Interviewer: The target is a bacterial DUF3037 domain-containing protein: MHTNASFDYAVLRVVPRVERGEFINVGVILLCREKRFLGAKVHVDEQRLRALWPQLDLDAIREHIEAVNRICTGDESAGPIAKLSQSERFHWLTSPRSTVMQTSPVHTGLCTETEALLDRLYHQLVG

The starting design is a 63-residue minibinder: QNKYFPERELRIQLPFVRKLAGDDLDAIREYVRSMVKTEVIKGMTEEDVDEVARQFLKLVREQ

Here is the predicted structure of the unmutated complex.
Amino acid sequence: MHTNASFDYAVLRVVPRVERGEFINVGVILLCREKRFLGAKVHVDEQRLRALWPQLDLDAIREHIEAVNRICTGDESAGPIAKLSQSERFHWLTSPRSTVMQTSPVHTGLCTETEALLDRLYHQLVG
Amino acid sequence: QNKYFPERELRIQLPFVRKLAGDDLDAIREYVRSMVKTEVIKGMTEEDVDEVARQFLKLVREQ
């Protein structure tokens, strides 16, 4: 019998024109408390993003993604938010926003292997 | 009131602000700067940061 742990995930989205509500999925953020895992997998597809909005500031999006990764690892160079607990950092990252970078609602499931799950979710929802 | 964040989003942030900064305005300003950098919000001046921080302070002091 395989050991299962509860996990939470959300999809990271680029919403180039917030007033229009159109978006492209660019990543997944995954929390598994029992395995002490908080991580993200993200890819910037420039062609897709520019097709949605040619004036999109891709450097800003990459900068946000770097901040997300630092917050996931608890790298204090990301500032005071990185000092939150792992679960609190996930909650912060997935909080509702009206900015260009947003997330989906949080979803819950069971997992045995966090890295493999993150890769599968990414492939299904982004890739 | 501010042009960057509706009050509802500030209220969602309050548990984090209380934990990381309390009602220390300088610490709240640092929280706001960190949030702005993470969200990559362009065009915010220090005056804008102060305005958002003061709105957080007001909300932190409410019940």

Where do they meet?

Designer: Binder helix 1 runs past target L84, E88, H91, W92 and the P96–S98 loop. Helix 2 and the following loop reach target A60, H64, P80, I81, W92 and R97. All structures and outcomes here are computed, not measured.

Interviewer: Binder L20, in helix 1, rests on target P80 and L84. Does L20F undermine the starting design, our baseline?

Designer: Yes, predicted binding weakens. Phenylalanine keeps P80 but loses L84, suggesting a ring fits less well than branched leucine.

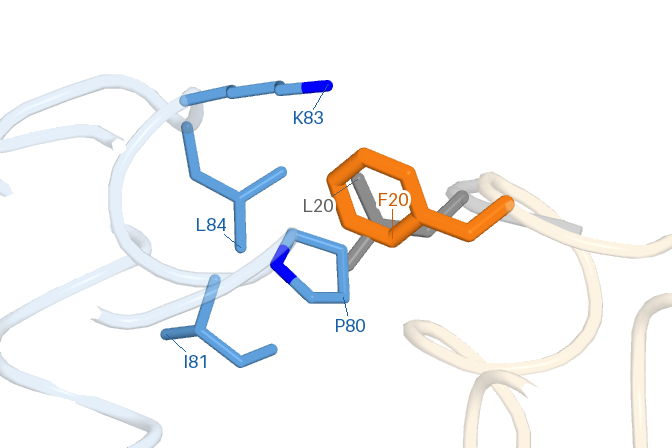
L20F near target P80 and L84, with the old side chain gray, the new one orange and target residues blue. In every panel, a dashed line is a polar contact in that particular model; the text goes by what most predictions agree on, which may be fewer bonds.

Interviewer: Is binding enhanced by L20Y at that same spot?

Designer: No, it is predicted to fall sharply. Tyrosine also loses target L84, and its hydroxyl may be unwelcome on this nonpolar patch.

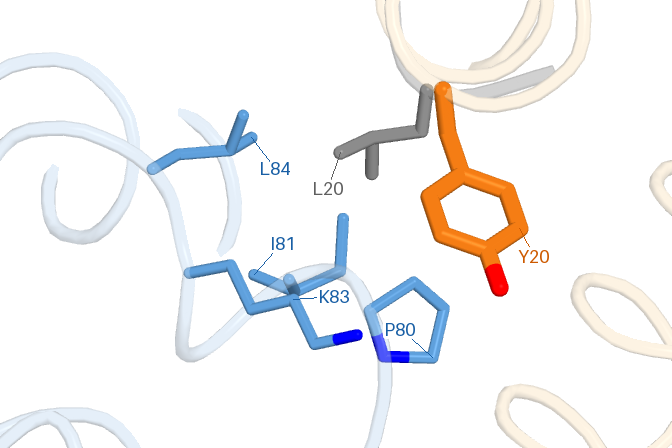
L20Y beside target P80 and L84.

Interviewer: Binder Y31 in helix 2 touches target I81 and hydrogen-bonds to W92, while binder loop residue V40 meets target A60, E63 and H64. Would binding suffer with Y31M and V40W?

Designer: Yes, it is expected to. Tryptophan spreads across more of the target, but methionine shifts to target P80 without the hydrogen bond. That loss may outweigh the gain, though neither mutation is isolated.

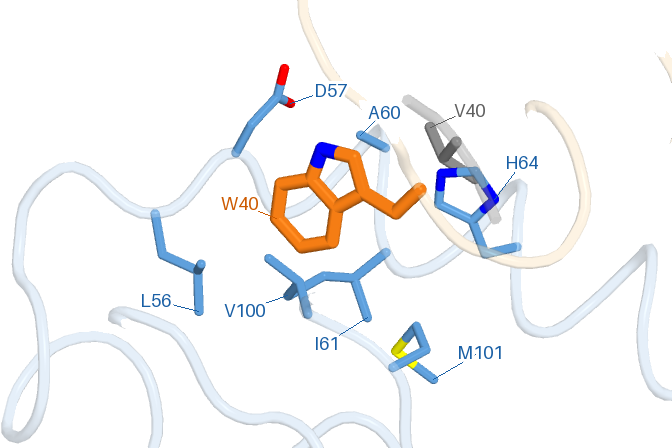
V40W among target L56, D57, A60, I61, H64 and V100.

Interviewer: In helix 1, binder E9 touches target R97 and hydrogen-bonds to S98, and binder I12 meets target P96. Does E9S with I12M undermine the baseline?

Designer: Yes, severely, in the prediction. Methionine retains P96, but serine has no stable contact, probably being too short to reach.

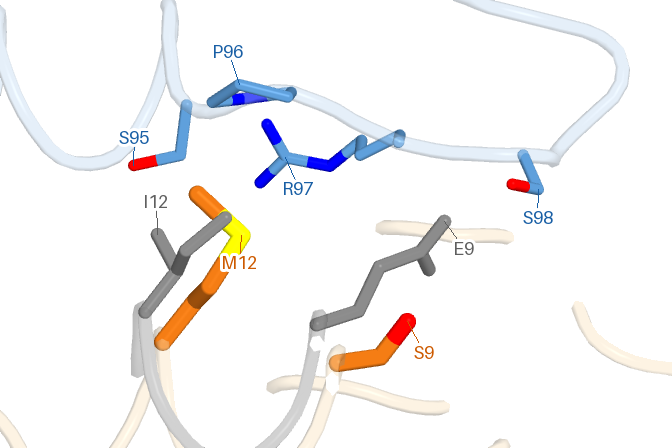
E9S and I12M by target P96, R97 and S98.

Interviewer: Does replacing that glutamate alone, with E9W, enhance binding?

Designer: No, modelled binding diminishes. Tryptophan touches target R97 and bonds to the P96 backbone, apparently a poor trade for the S98 bonds.

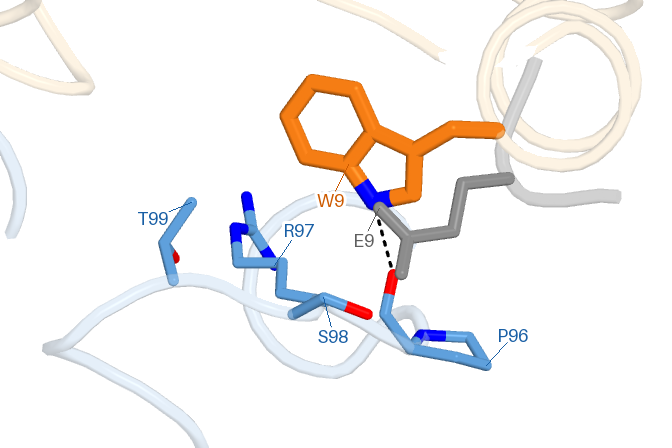
E9W along target P96–T99.

Interviewer: Binder K19 in helix 1 forms a salt bridge with target E88. Would binding suffer with K19Y?

Designer: Yes, predicted binding suffers greatly. The binder cannot be placed reliably, so blaming the lost charge pair is only an inference.

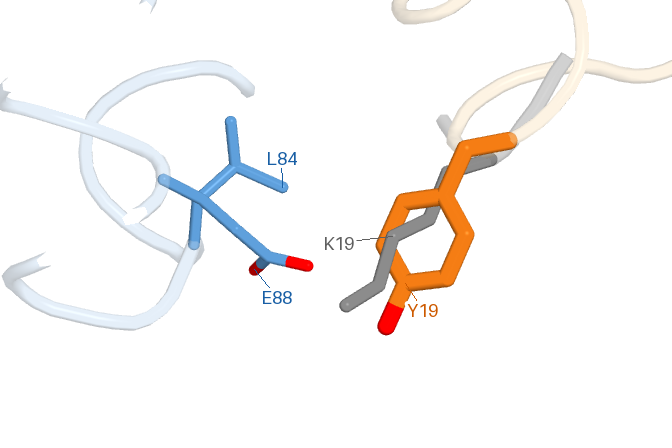
K19Y near target L84 and E88.

Interviewer: Binder F16, also in helix 1, nestles against target L84, H91 and W92. Does F16I undermine that fit?

Designer: Yes, the computed loss is large. Isoleucine misses H91, and binder Q13 loses its hydrogen bond to target W92. The broad ring probably fills this space better.

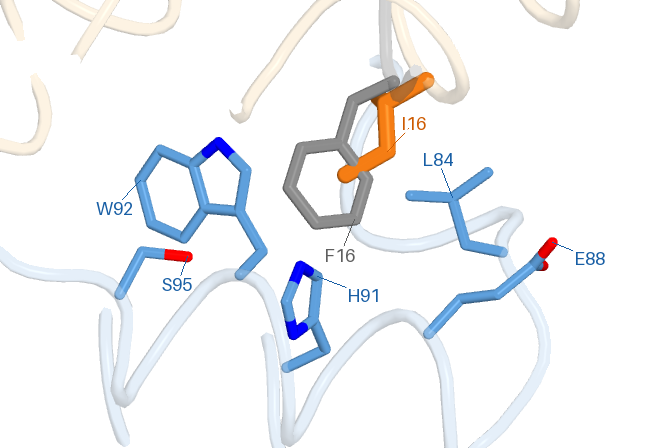
F16I against target L84, H91 and W92.

Interviewer: Back at binder E9, the partner of target S98, is binding enhanced by E9Y?

Designer: No, it is predicted to diminish. Tyrosine touches only target R97, again pointing to the value of the S98 bonds.

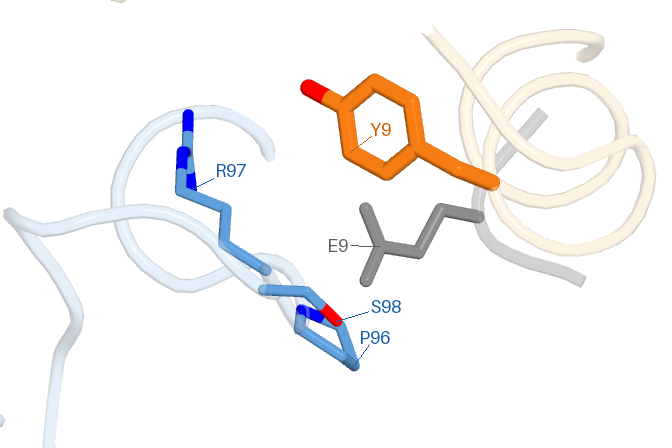
E9Y beside target P96, R97 and S98.

Interviewer: F16L replaces the ring against target W92, and E30V changes a helix 2 residue that grazes target P80. Would binding suffer with both?

Designer: Yes, heavily, by prediction. No trustworthy arrangement emerges. Losing the ring is a plausible cause, but the mutations cannot be separated.

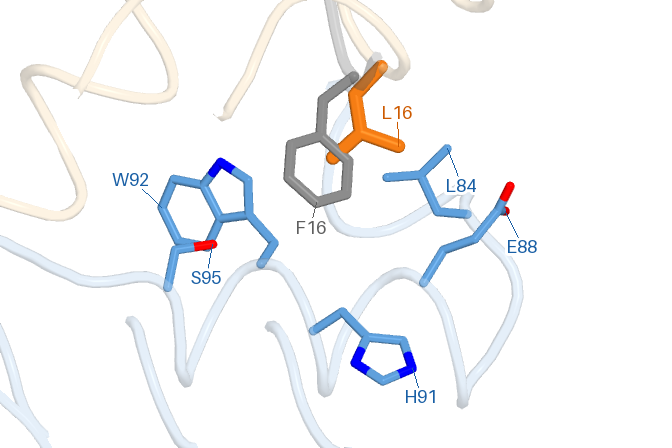
F16L near target L84, H91 and W92.

Interviewer: Binder S34 in helix 2 touches target P80 and hydrogen-bonds to the A78 backbone. Does S34D undermine the baseline?

Designer: No, predicted binding improves, and S34D joins the baseline. Aspartate lies against target G79, P80 and I81 and bonds to the I81 backbone. A carboxylate likely suits the exposed backbone NH near a helix's start.

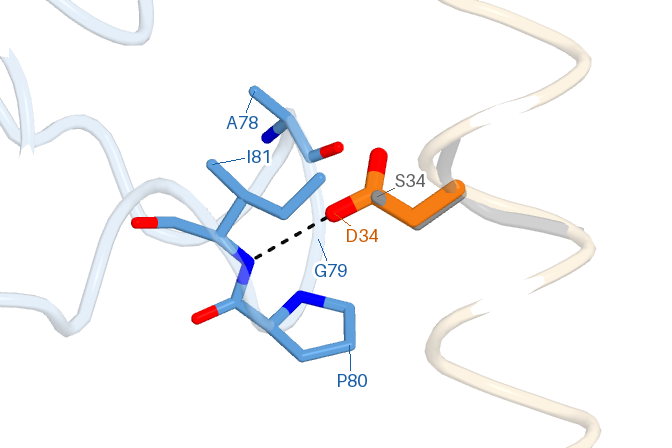
S34D alongside target A78–I81.

Interviewer: On this new baseline, does F16R enhance binding where the ring meets target L84, H91 and W92?

Designer: No, modelled binding drops steeply. Arginine keeps W92 and bonds to target S95 and the H91 backbone, but loses L84. Polar bonds seem unable to replace hydrophobic packing here.

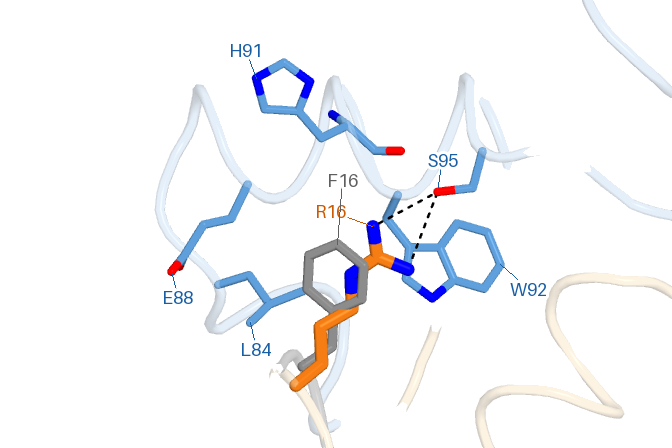
F16R among target L84, H91, W92 and S95.

Interviewer: With S34D present, would binding suffer if K19Y removed the lysine paired with target E88?

Designer: Yes, the predicted loss is again large. Placement remains uncertain, with the missing positive charge a likely cause.

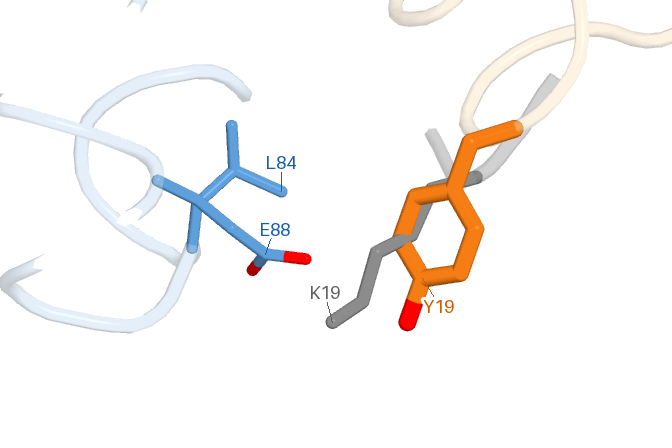
K19Y beside target L84 and E88.

Interviewer: Binder loop residue I41 has no lasting target contact. Does I41S undermine anything?

Designer: Yes, computed binding is much weaker. Serine touches target D57, while binder K19 loses its packing against target E88. Isoleucine may support the binder's own shape, but the contacts don't settle it.

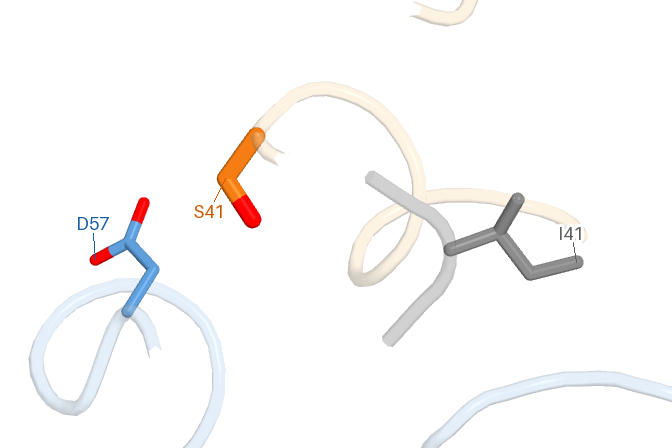
I41S near target D57, with the old binder overlaid on the new pose.

Interviewer: Is binding enhanced by I41V in that loop together with L20F, at the leucine on target P80 and L84?

Designer: No, it is predicted to be far weaker. Valine makes no stable contact, and phenylalanine again misses L84. That probably contributes, though the size of the drop is unexplained.

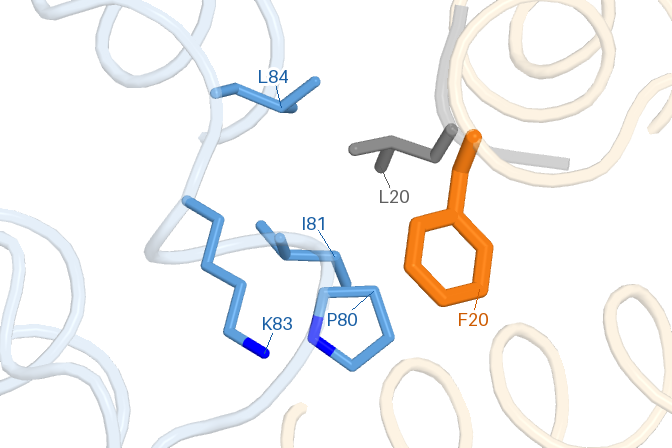
L20F by target P80 and L84.

Interviewer: Would binding suffer with E9V and E30Y, changing the glutamates that bond to target S98 and skim target P80, respectively?

Designer: Yes, in the prediction. Tyrosine settles against P80, but valine loses hold of the target loop, which may cost more.

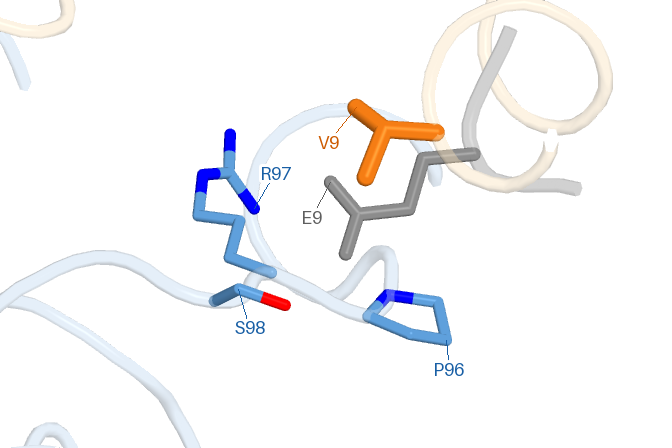
E9V near target P96, R97 and S98.

Interviewer: Binder Q13 in helix 1 hydrogen-bonds to target W92. Does Q13H undermine the baseline?

Designer: No, predicted binding keeps pace. Histidine leans on W92, perhaps offsetting the lost bond. The baseline retains glutamine.

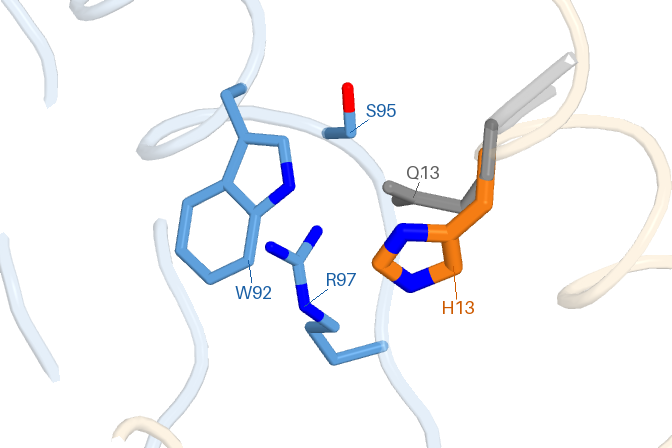
Q13H beside target W92, S95 and R97.

Interviewer: In helix 2, binder D34 bonds to the target I81 backbone, while binder T38 touches target W92 and bonds through its own backbone to H64. Is binding enhanced by D34A with T38I?

Designer: Yes, it is predicted to be, and both enter the baseline. Alanine keeps only target P80. Isoleucine preserves threonine's contacts and adds target A67, I71 and I81. Filling that hydrophobic patch may outweigh aspartate's lost bond, although this trial cannot credit either mutation alone.

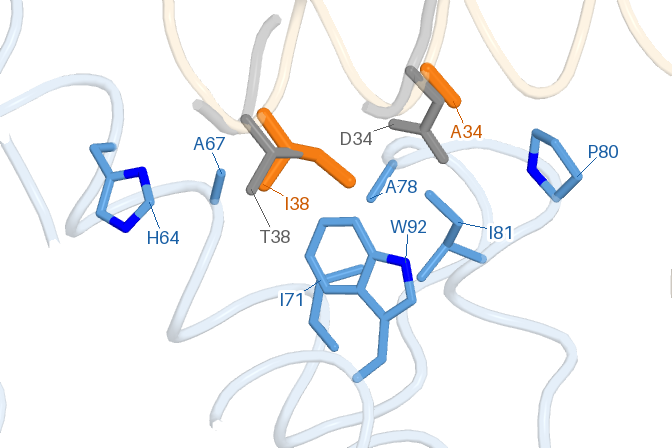
T38I and D34A among target H64, A67, I71, P80, I81 and W92.

Interviewer: Next door, binder E39 forms a salt bridge with target R97 and a hydrogen bond with T99. Would binding suffer with E39Y?

Designer: No, modelled binding actually improves, so E39Y is carried forward. Tyrosine contacts target H64, W92, R97, T99 and M101, and hydrogen-bonds to R97. Broader packing with a polar tip seems to more than repay the salt bridge.

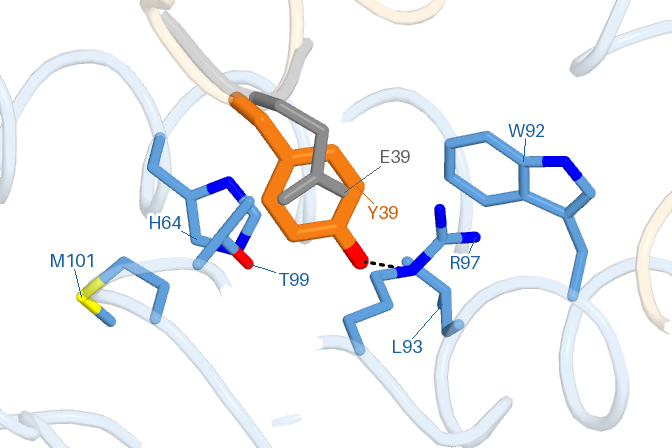
E39Y amid target H64, W92, R97, T99 and M101.

Interviewer: Does F16Y, adding a hydroxyl to the ring on target L84, H91 and W92, undermine this baseline?

Designer: Yes, expected binding weakens. The H91 contact disappears, and binder E9 trades its bonds to target S98 for a salt bridge with R97. The hydroxyl may nudge helix 1 out of place.

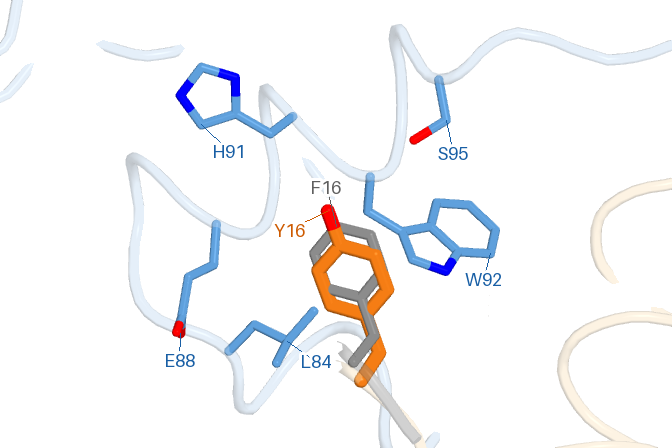
F16Y against target L84, H91 and W92.

Interviewer: Which design is best overall?

Designer: The one carrying S34A, T38I and E39Y, predicted to bind far better than the start, with a confidently modelled interface: QNKYFPERELRIQLPFVRKLAGDDLDAIREYVRAMVKIYVIKGMTEEDVDEVARQFLKLVREQ

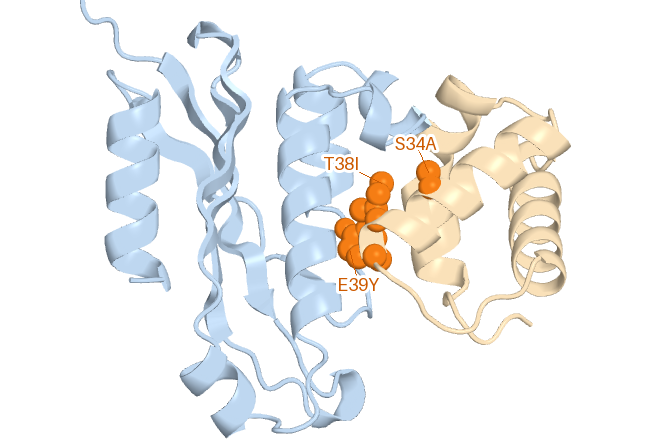
The final complex, with the target pale blue, the binder pale orange and side chains that differ from the start as orange spheres.

Interviewer: So what does this target want from a binder?

Designer: The predictions favor surrounding target W92 with nonpolar and aromatic side chains: binder F16, M35, I38 and Y39, with hydrogen bonds from Q13 and Y31. Histidine does about as well at binder position 13. At 34, aspartate is favored over serine, while alanine works alongside I38.

Around that core, they favor binder E9 bonding to target S98, binder K19 pairing with target E88, and binder L20 resting on target P80 and L84. They disfavor aromatic rings at binder positions 9, 19 and 20, every replacement tried for F16, and serine at 41, even though the isoleucine there makes no lasting contact with the target.